Engineer: The target is a transposon-transfer assisting protein from Christensenella, or possibly one domain of it. Its sequence is: MEYFTVEETNLICIYDIRTRAGLLRDLYAATEDVYDPELLEVFKAVIHKLEGLTDGEYLELAPGLVPADDLEVDA

The starting design is a 91-residue minibinder: MEEEKESEEERELKREILKELRQFLKLLFRFRKAKSSDSEEEILEKLDEIEEELQELAKEVGDPELKEQAERIIKRIKIAKEKIEKAIASQ

Predicted complex (target, then binder):
Amino acid sequence: MEYFTVEETNLICIYDIRTRAGLLRDLYAATEDVYDPELLEVFKAVIHKLEGLTDGEYLELAPGLVPADDLEVDA
Amino acid sequence: MEEEKESEEERELKREILKELRQFLKLLFRFRKAKSSDSEEEILEKLDEIEEELQELAKEVGDPELKEQAERIIKRIKIAKEKIEKAIASQ
């Protein structure tokens, strides 16, 4: 099951994904410099989804993010 | 002291990197909707431009974390280009 979209996954994979808290910290800091509304919406969507997870739930999802070398293409 | 000015240069570089990330994500969305190799080749050309710009920005970045982030975007772009090339070749 894909919790994050392709765009969201590619955004997440440019940051350290080892912990939910660390990822959220990096995303919060990055939004201070995001002026494009469409990019900001992607950041907000990821943050909202992460805030709705427990750390345990995040760690269950994170292995699906680790194969960042496999960009999903519409099949 | 002039550290405040240097910090503003790093923030400008961060904003430029985020601008390139935005363009990359837009091209991924367009590729998922693309129906022809002509559209896919145009996307490849634009990804090349973004990659080159990010390579130049990464050289200027002093903050190791921001530099690593730029390099990760470059890696994601290279992966995307390979997948698009394979999609074109299989058409």
């Amino acid at each position: 099951m894909e919790y994050f979209t392709v765009e969201e996954t590619n955004l997440i994979c440019i940051y350290d994904i080892r912990t939910r808290a660390g990822l959220l910290r990096d995303l919060y800091a990055a939004t201070e410099d995001v002026y494009d509304p469409e990019l900001l919406e992607v950041f907000k969507a990821v943050i909202h989804k992460l805030e709705g997870l427990t750390d345990g739930e995040y760690l269950e999802l994170a292995p699906g993010l680790v194969p960042a070398d496999d960009l999903e293409v519409d099949a | 002291m002039e550290e405040e000015k240097e910090s503003e240069e790093e923030r400008e570089l961060k904003r430029e990197i985020l601008k390139e990330l935005r363009q990359f994500l837009k091209l991924l969305f367009r590729f998922r909707k693309a129906k022809s190799s002509d559209s896919e080749e145009e996307i490849l050309e634009k990804l090349d431009e973004i990659e080159e710009e990010l390579q130049e920005l990464a050289k200027e970045v002093g903050d190791p974390e921001l530099k690593e982030q730029a390099e990760r975007i470059i890696k994601r772009i290279k992966i995307a280009k390979e997948k698009i090339e394979k999609a074109i070749a299989s058409q």

Where does it sit?

Analyst: On a mostly helical site, where target residues I14, Y15 and L39 offer nonpolar surface alongside polar N10 and acidic E7, D33, D36 and E38. The binder meets it with helices 1 and 3. All structures and binding effects here are computed rather than measured, and may be mistaken.

Engineer: Each step mutates the running best. What does I79V do to the starting binder?

Analyst: Predicted affinity is about unchanged. I79 on helix 3 only grazes target A68, and the shorter valine has no steady contact. Binder R22 also loses its salt bridge to target E38, at no evident cost. I79 stays.

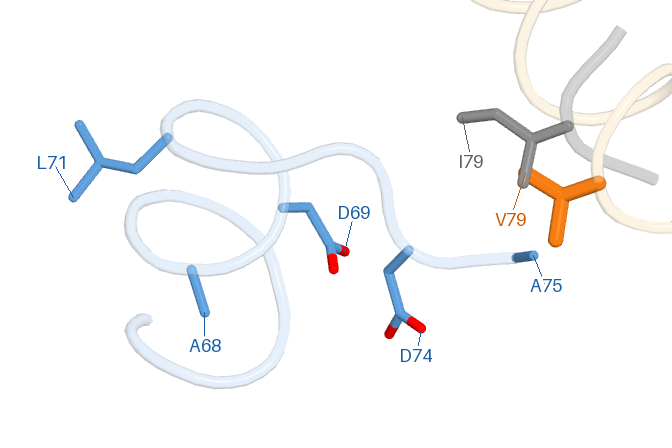
I79V near target A68, D69 and L71, with the old side chain gray, the new one orange and target residues blue. In every panel, a dashed line is a polar contact in that particular model; the text counts only contacts that most of the models share.

Engineer: And R76Y?

Analyst: It underperforms badly in silico and is dropped. R76 on helix 3 hydrogen-bonds to target N10 and rests against C13. With tyrosine, the binder cannot be placed reliably. A rigid ring may be a poor substitute for arginine's flexible reach and hydrogen-bonding tip.

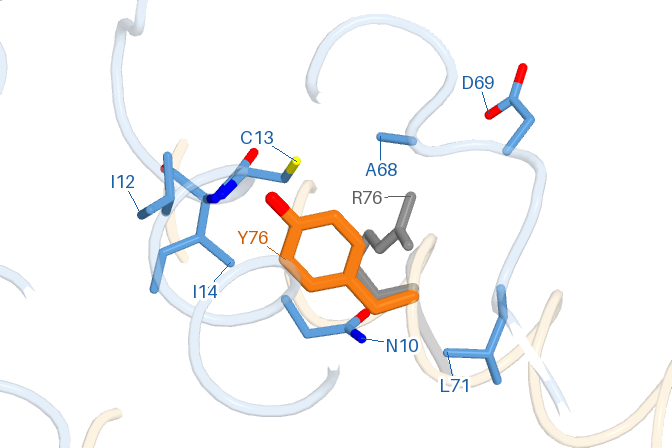
R76Y laid onto the earlier pose, near target N10, C13 and I14.

Engineer: What about L21R, on helix 1?

Analyst: Predicted affinity decreases sharply, so leucine stays. L21 lies against target I14, whereas the arginine variant has no dependable pose. The likely problem is a long, charged side chain forced into a nonpolar contact.

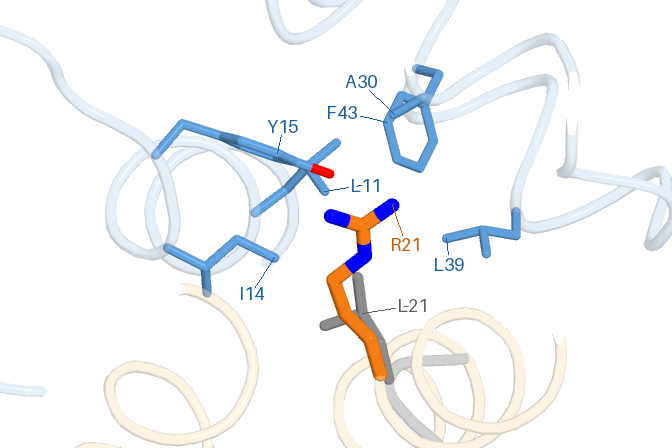
L21R laid onto the earlier pose, near target I14, L39 and F43.

Engineer: How does K26R fare?

Analyst: It scores level with the running best and is not kept. K26 on helix 1 hardly reaches target E38, while arginine forms a salt bridge with it. Competition from water may leave that pairing worth little.

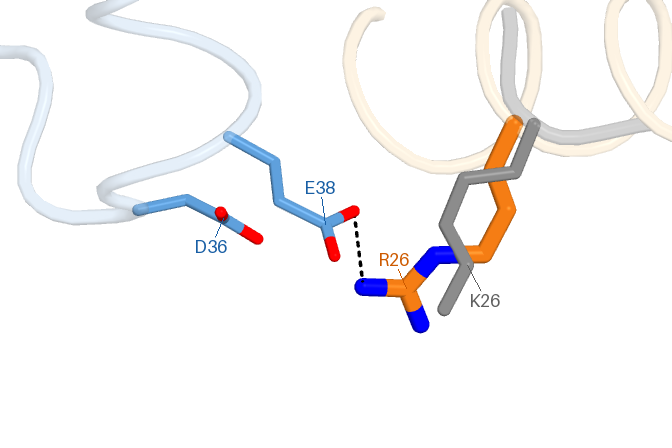
K26R beside target D36 and E38.

Engineer: What happens with R11N?

Analyst: Predicted affinity holds steady. R11 on helix 1 forms a salt bridge with target D33, and asparagine makes no lasting contact, so that bridge appears dispensable. The starting design remains the running best.

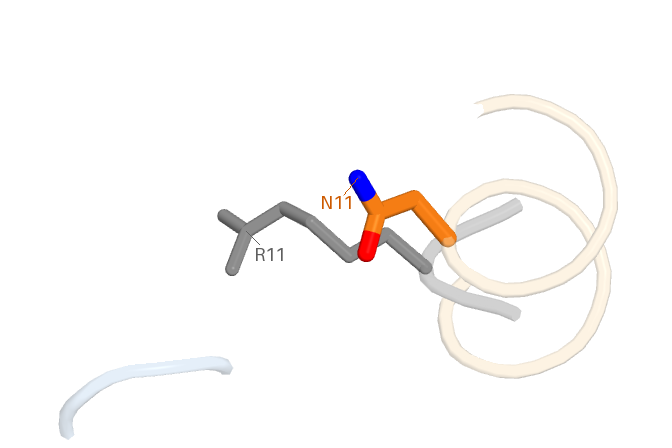
R11N, with the old binder laid onto the new pose and no target residue close enough to draw.

Engineer: And R15Q, one turn along?

Analyst: This mutation outperforms the starting design in silico and is carried forward. R15 touches target D33 and Y35 and pairs with the D33 charge. Glutamine keeps the Y35 contact and hydrogen-bonds to the D33 backbone instead. A shorter, neutral amide may fit this spot more neatly. Elsewhere, binder R76 gains packing against target N10.

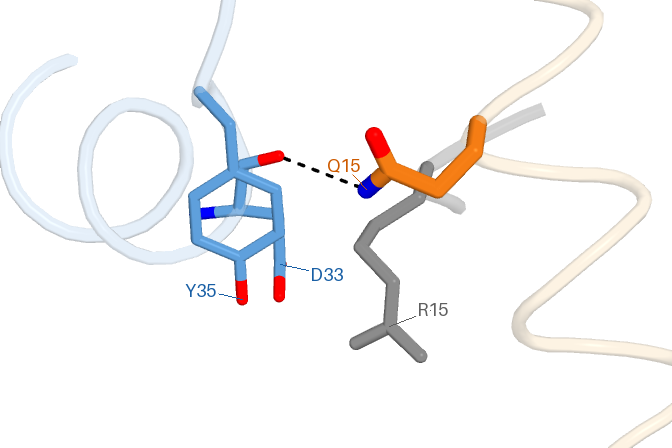
R15Q beside target D33 and Y35.

Engineer: What does L18F do on that background?

Analyst: It scores far below the running best and is discarded. L18 on helix 1 nestles among target D33, V34 and L39, but phenylalanine retains only D33. Binder K14, Q15 and L21 also lose their packing against target D33, Y35 and L39, respectively. The ring is probably too bulky to let its neighbours settle.

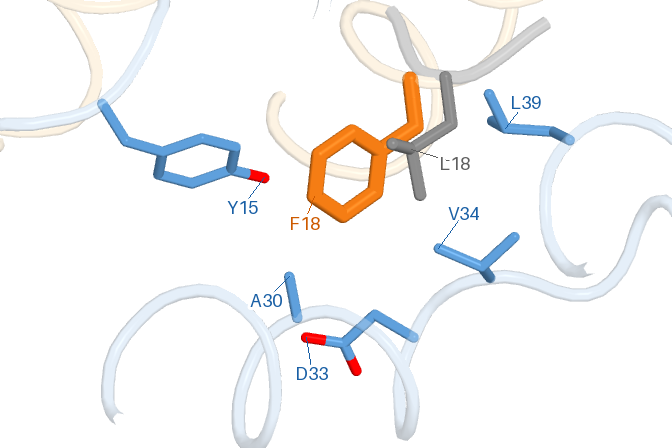
L18F among target D33, V34 and L39.

Engineer: How about R22K?

Analyst: Predicted affinity increases, making this the running best. R22 on helix 1 contacts target D36 and L39, with a salt bridge to D36. Lysine keeps these and adds packing and a salt bridge with E38. Its compact charged tip may sit more easily between the two acids.

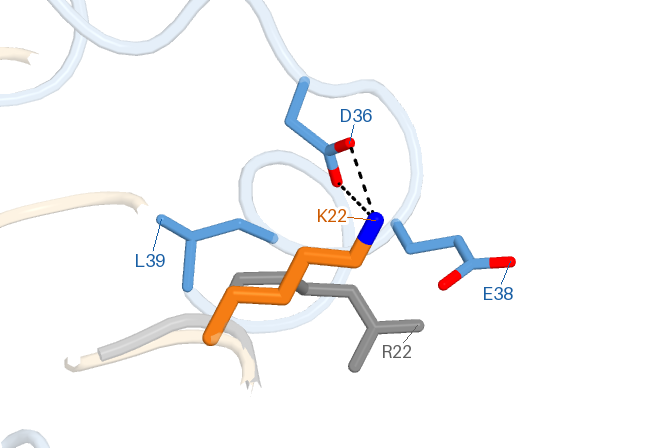
R22K beside target D36, E38 and L39.

Engineer: What comes of E2P/Q69I/E82K?

Analyst: The combination scores above the running best, and all three are kept. On helix 3, Q69 touches target Y15, while isoleucine covers both I14 and Y15, a plausible match for that nonpolar patch. K82 reaches target V73, where E82 had no stable contact, and position 2 has no steady partner either way. Binder I79 also picks up V73, while binder F29 loses a backbone hydrogen bond to target E7. No single mutation can take the credit.

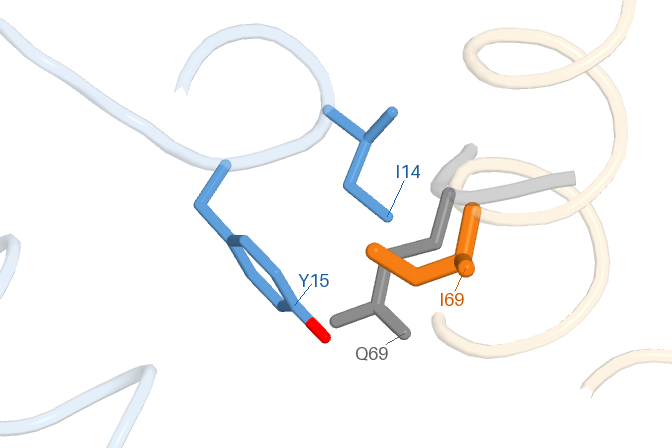
Q69I beside target I14 and Y15.

Engineer: And M1S?

Analyst: It outperforms the running best in silico and is adopted. Neither methionine nor serine at this loop position holds a contact with the target, so the contacts do not explain the gain.

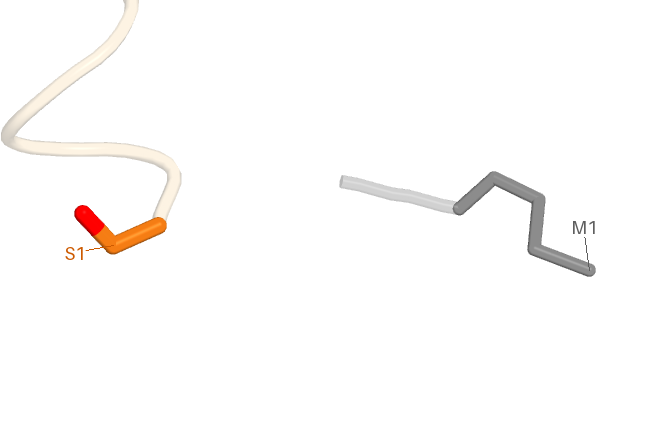
M1S, with the old binder laid onto the new pose and no target residue close enough to draw.

Engineer: What does L25I/F29R/R32K do to helix 1?

Analyst: Predicted affinity stays about the same, and the set is not kept. Position 25 retains target E7 but loses V42. Position 29 trades packing and a backbone hydrogen bond with E7, present again in the running best, for a salt bridge. Position 32 keeps its E7 bridge but loses target V6. Elsewhere, binder K82 gains a bridge to target E72, and binder K26 loses one it now makes to E38. Gains and losses may cancel.

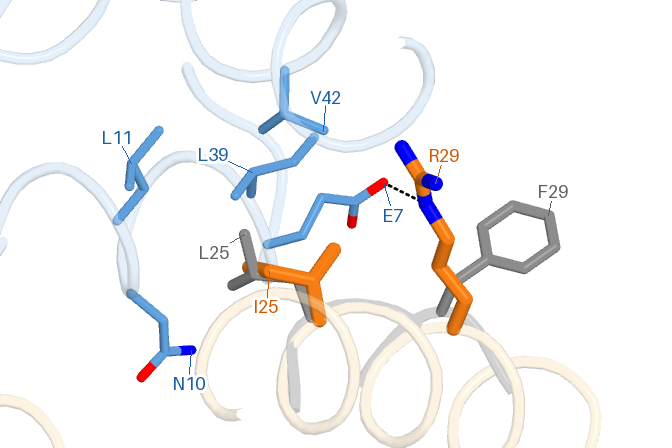
L25I and F29R near target E7, N10 and V42.

Engineer: How does K75R compare?

Analyst: It scores on a par with the running best, so lysine stays. K75 on helix 3 only brushes target V73 and D74, and arginine finds no regular partner. Binder I79 loses its V73 contact without apparent penalty.

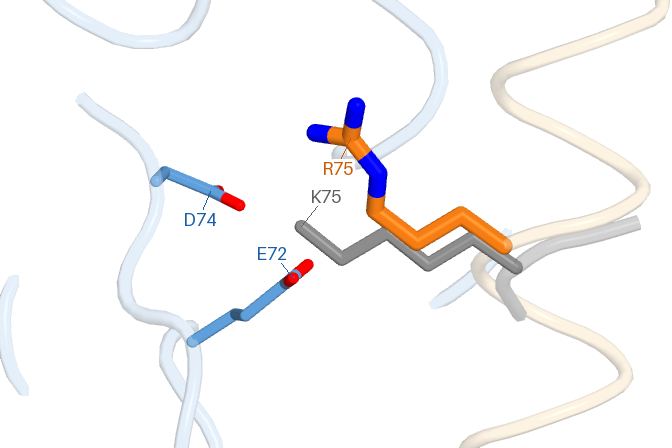
K75R near target E72 and D74.

Engineer: What about K22A/F29D/R76M?

Analyst: Predicted affinity decreases steeply, and none is kept. Alanine at 22 still touches target D36 and L39 but loses both salt bridges. Aspartate at 29 loses target E7, perhaps through charge repulsion. Methionine at 76 lies against target N10, C13 and I14, but lacks arginine's hydrogen bond to N10 and the bridge it now forms with D70. The pose shifts: binder K83 gains target L71, while binder L21, F24 and L28 lose target F43, N10 and E7, respectively. Any of the three mutations could contribute.

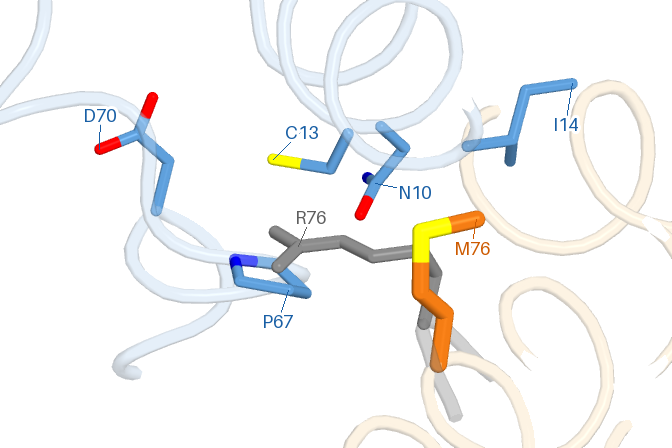
R76M among target N10, C13, I14 and D70.

Engineer: And F24N/R72H/I79A?

Analyst: This step underperforms by a wide margin in silico and is set aside. Asparagine at 24 loses the ring's contact with target N10, and alanine at 79 loses target D70 and V73. R72 on helix 3 hydrogen-bonds to the backbone of target I14 and Y15, whereas histidine reaches only I14. Binder L25 gains target N10 and L11, but R76 loses its N10 hydrogen bond. Shorter side chains seem to loosen the fit, though their effects cannot be separated.

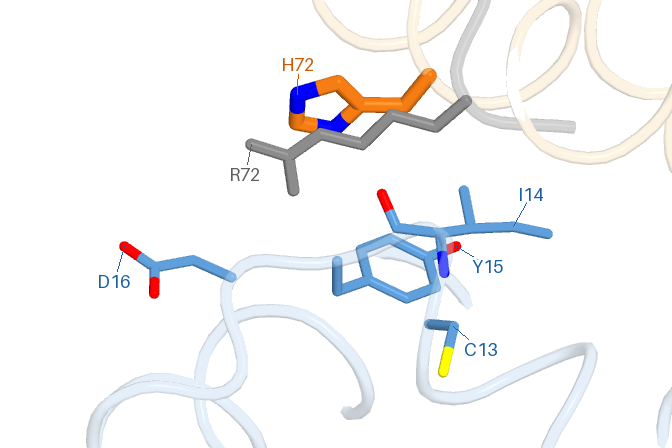
R72H beside target I14 and Y15.

Engineer: What does L25I do alone?

Analyst: There is no clear change in predicted affinity, and leucine stays. Both isomers contact target E7 and V42, suggesting either shape fits. Binder K86 gains a salt bridge to target D69, while binder K26 loses its bridge to E38.

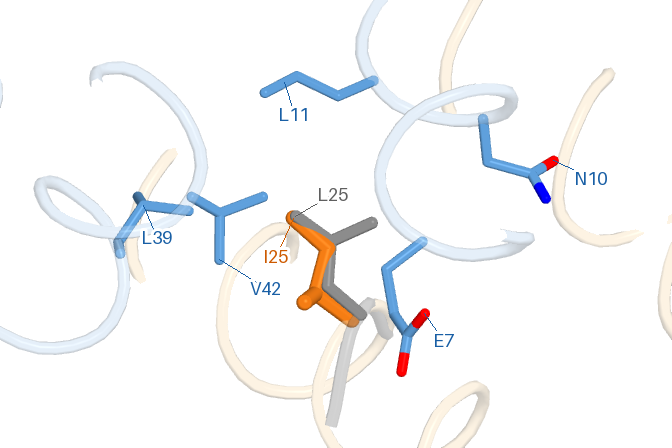
L25I near target E7 and V42.

Engineer: How does R76F fare?

Analyst: It scores far below the running best, so arginine stays. No reliable pose emerges, and phenylalanine has no group to replace the hydrogen bond to target N10 or the salt bridge to D70. Together with tyrosine, and less directly methionine, this suggests that bulk cannot replace arginine's charged tip.

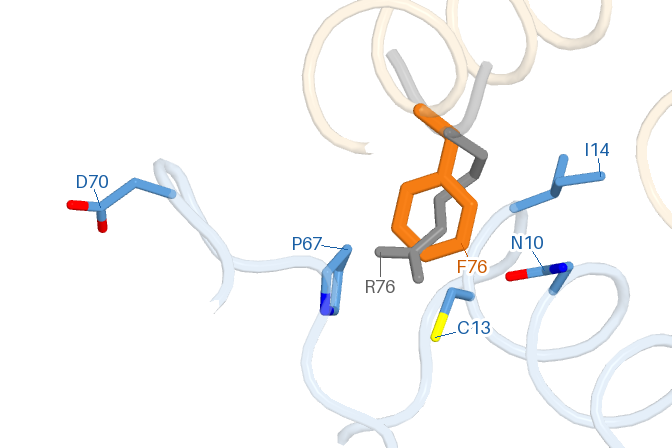
R76F laid onto the earlier pose, near target N10, C13 and D70.

Engineer: And K86R?

Analyst: Predicted affinity is essentially unmoved, and K86 remains. Either side chain on helix 3 only skims target E72, so there is probably little to gain. Binder R32 picks up a contact with target T5.

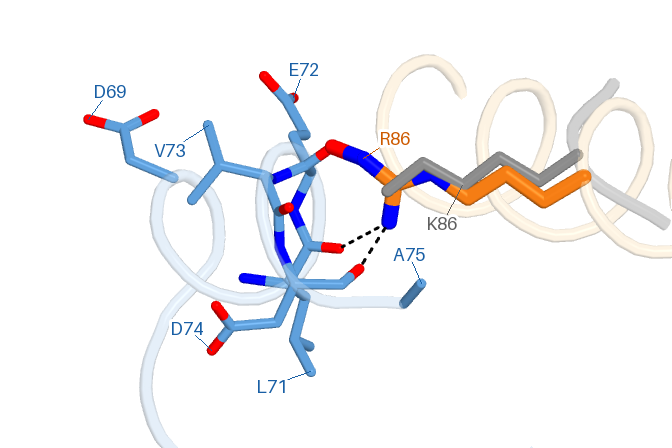
K86R near target D69, E72 and V73.

Engineer: What about R11Q?

Analyst: It scores about even with the running best and is not adopted. By now R11 has no persistent target contact. Glutamine adds a hydrogen bond to target D33, but as with asparagine, this position seems to matter little.

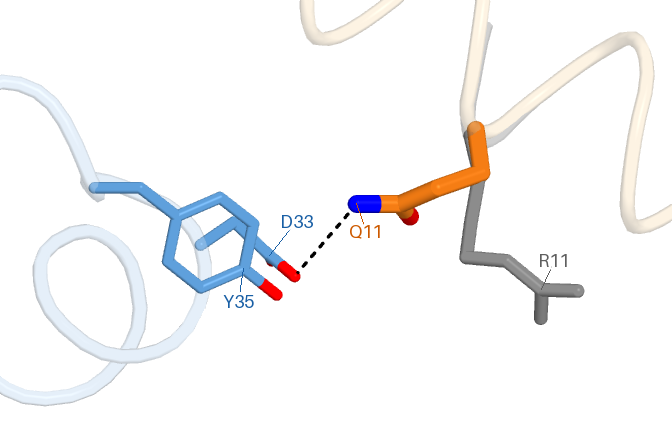
R11Q beside target D33 and Y35.

Engineer: Which design is best overall?

Analyst: The one carrying M1S/E2P/R15Q/R22K/Q69I/E82K, which far outperforms the start in silico and has a confidently predicted interface: SPEEKESEEERELKQEILKELKQFLKLLFRFRKAKSSDSEEEILEKLDEIEEELQELAKEVGDPELKEIAERIIKRIKIAKKKIEKAIASQ

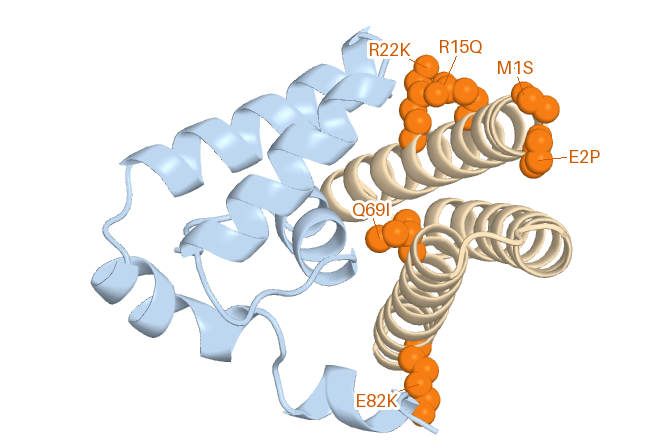
The whole final complex, with the target pale blue, the binder pale orange and side chains that differ from the start as orange spheres.

Engineer: So what does this target want from a binder?

Analyst: On helix 1, the predictions favor leucines at 18 and 21 against target V34, L39, I14 and F43, with leucine or isoleucine at 25. Beside them, they favor glutamine at 15 for the target's D33 backbone and lysine at 22 for D36 and E38.

On helix 3, they favor arginine at 76, linking target N10 and D70. Nonpolar I69 and hydrogen-bonding R72 engage target I14 and Y15, and the binder's F24 ring covers N10, though support for these comes only from combined mutations.

The predictions argue against an aromatic ring at 18 or 76 and against arginine at 21. The swaps tried at binder positions 11, 26, 75 and 86 make little modelled difference, even when they add a polar contact.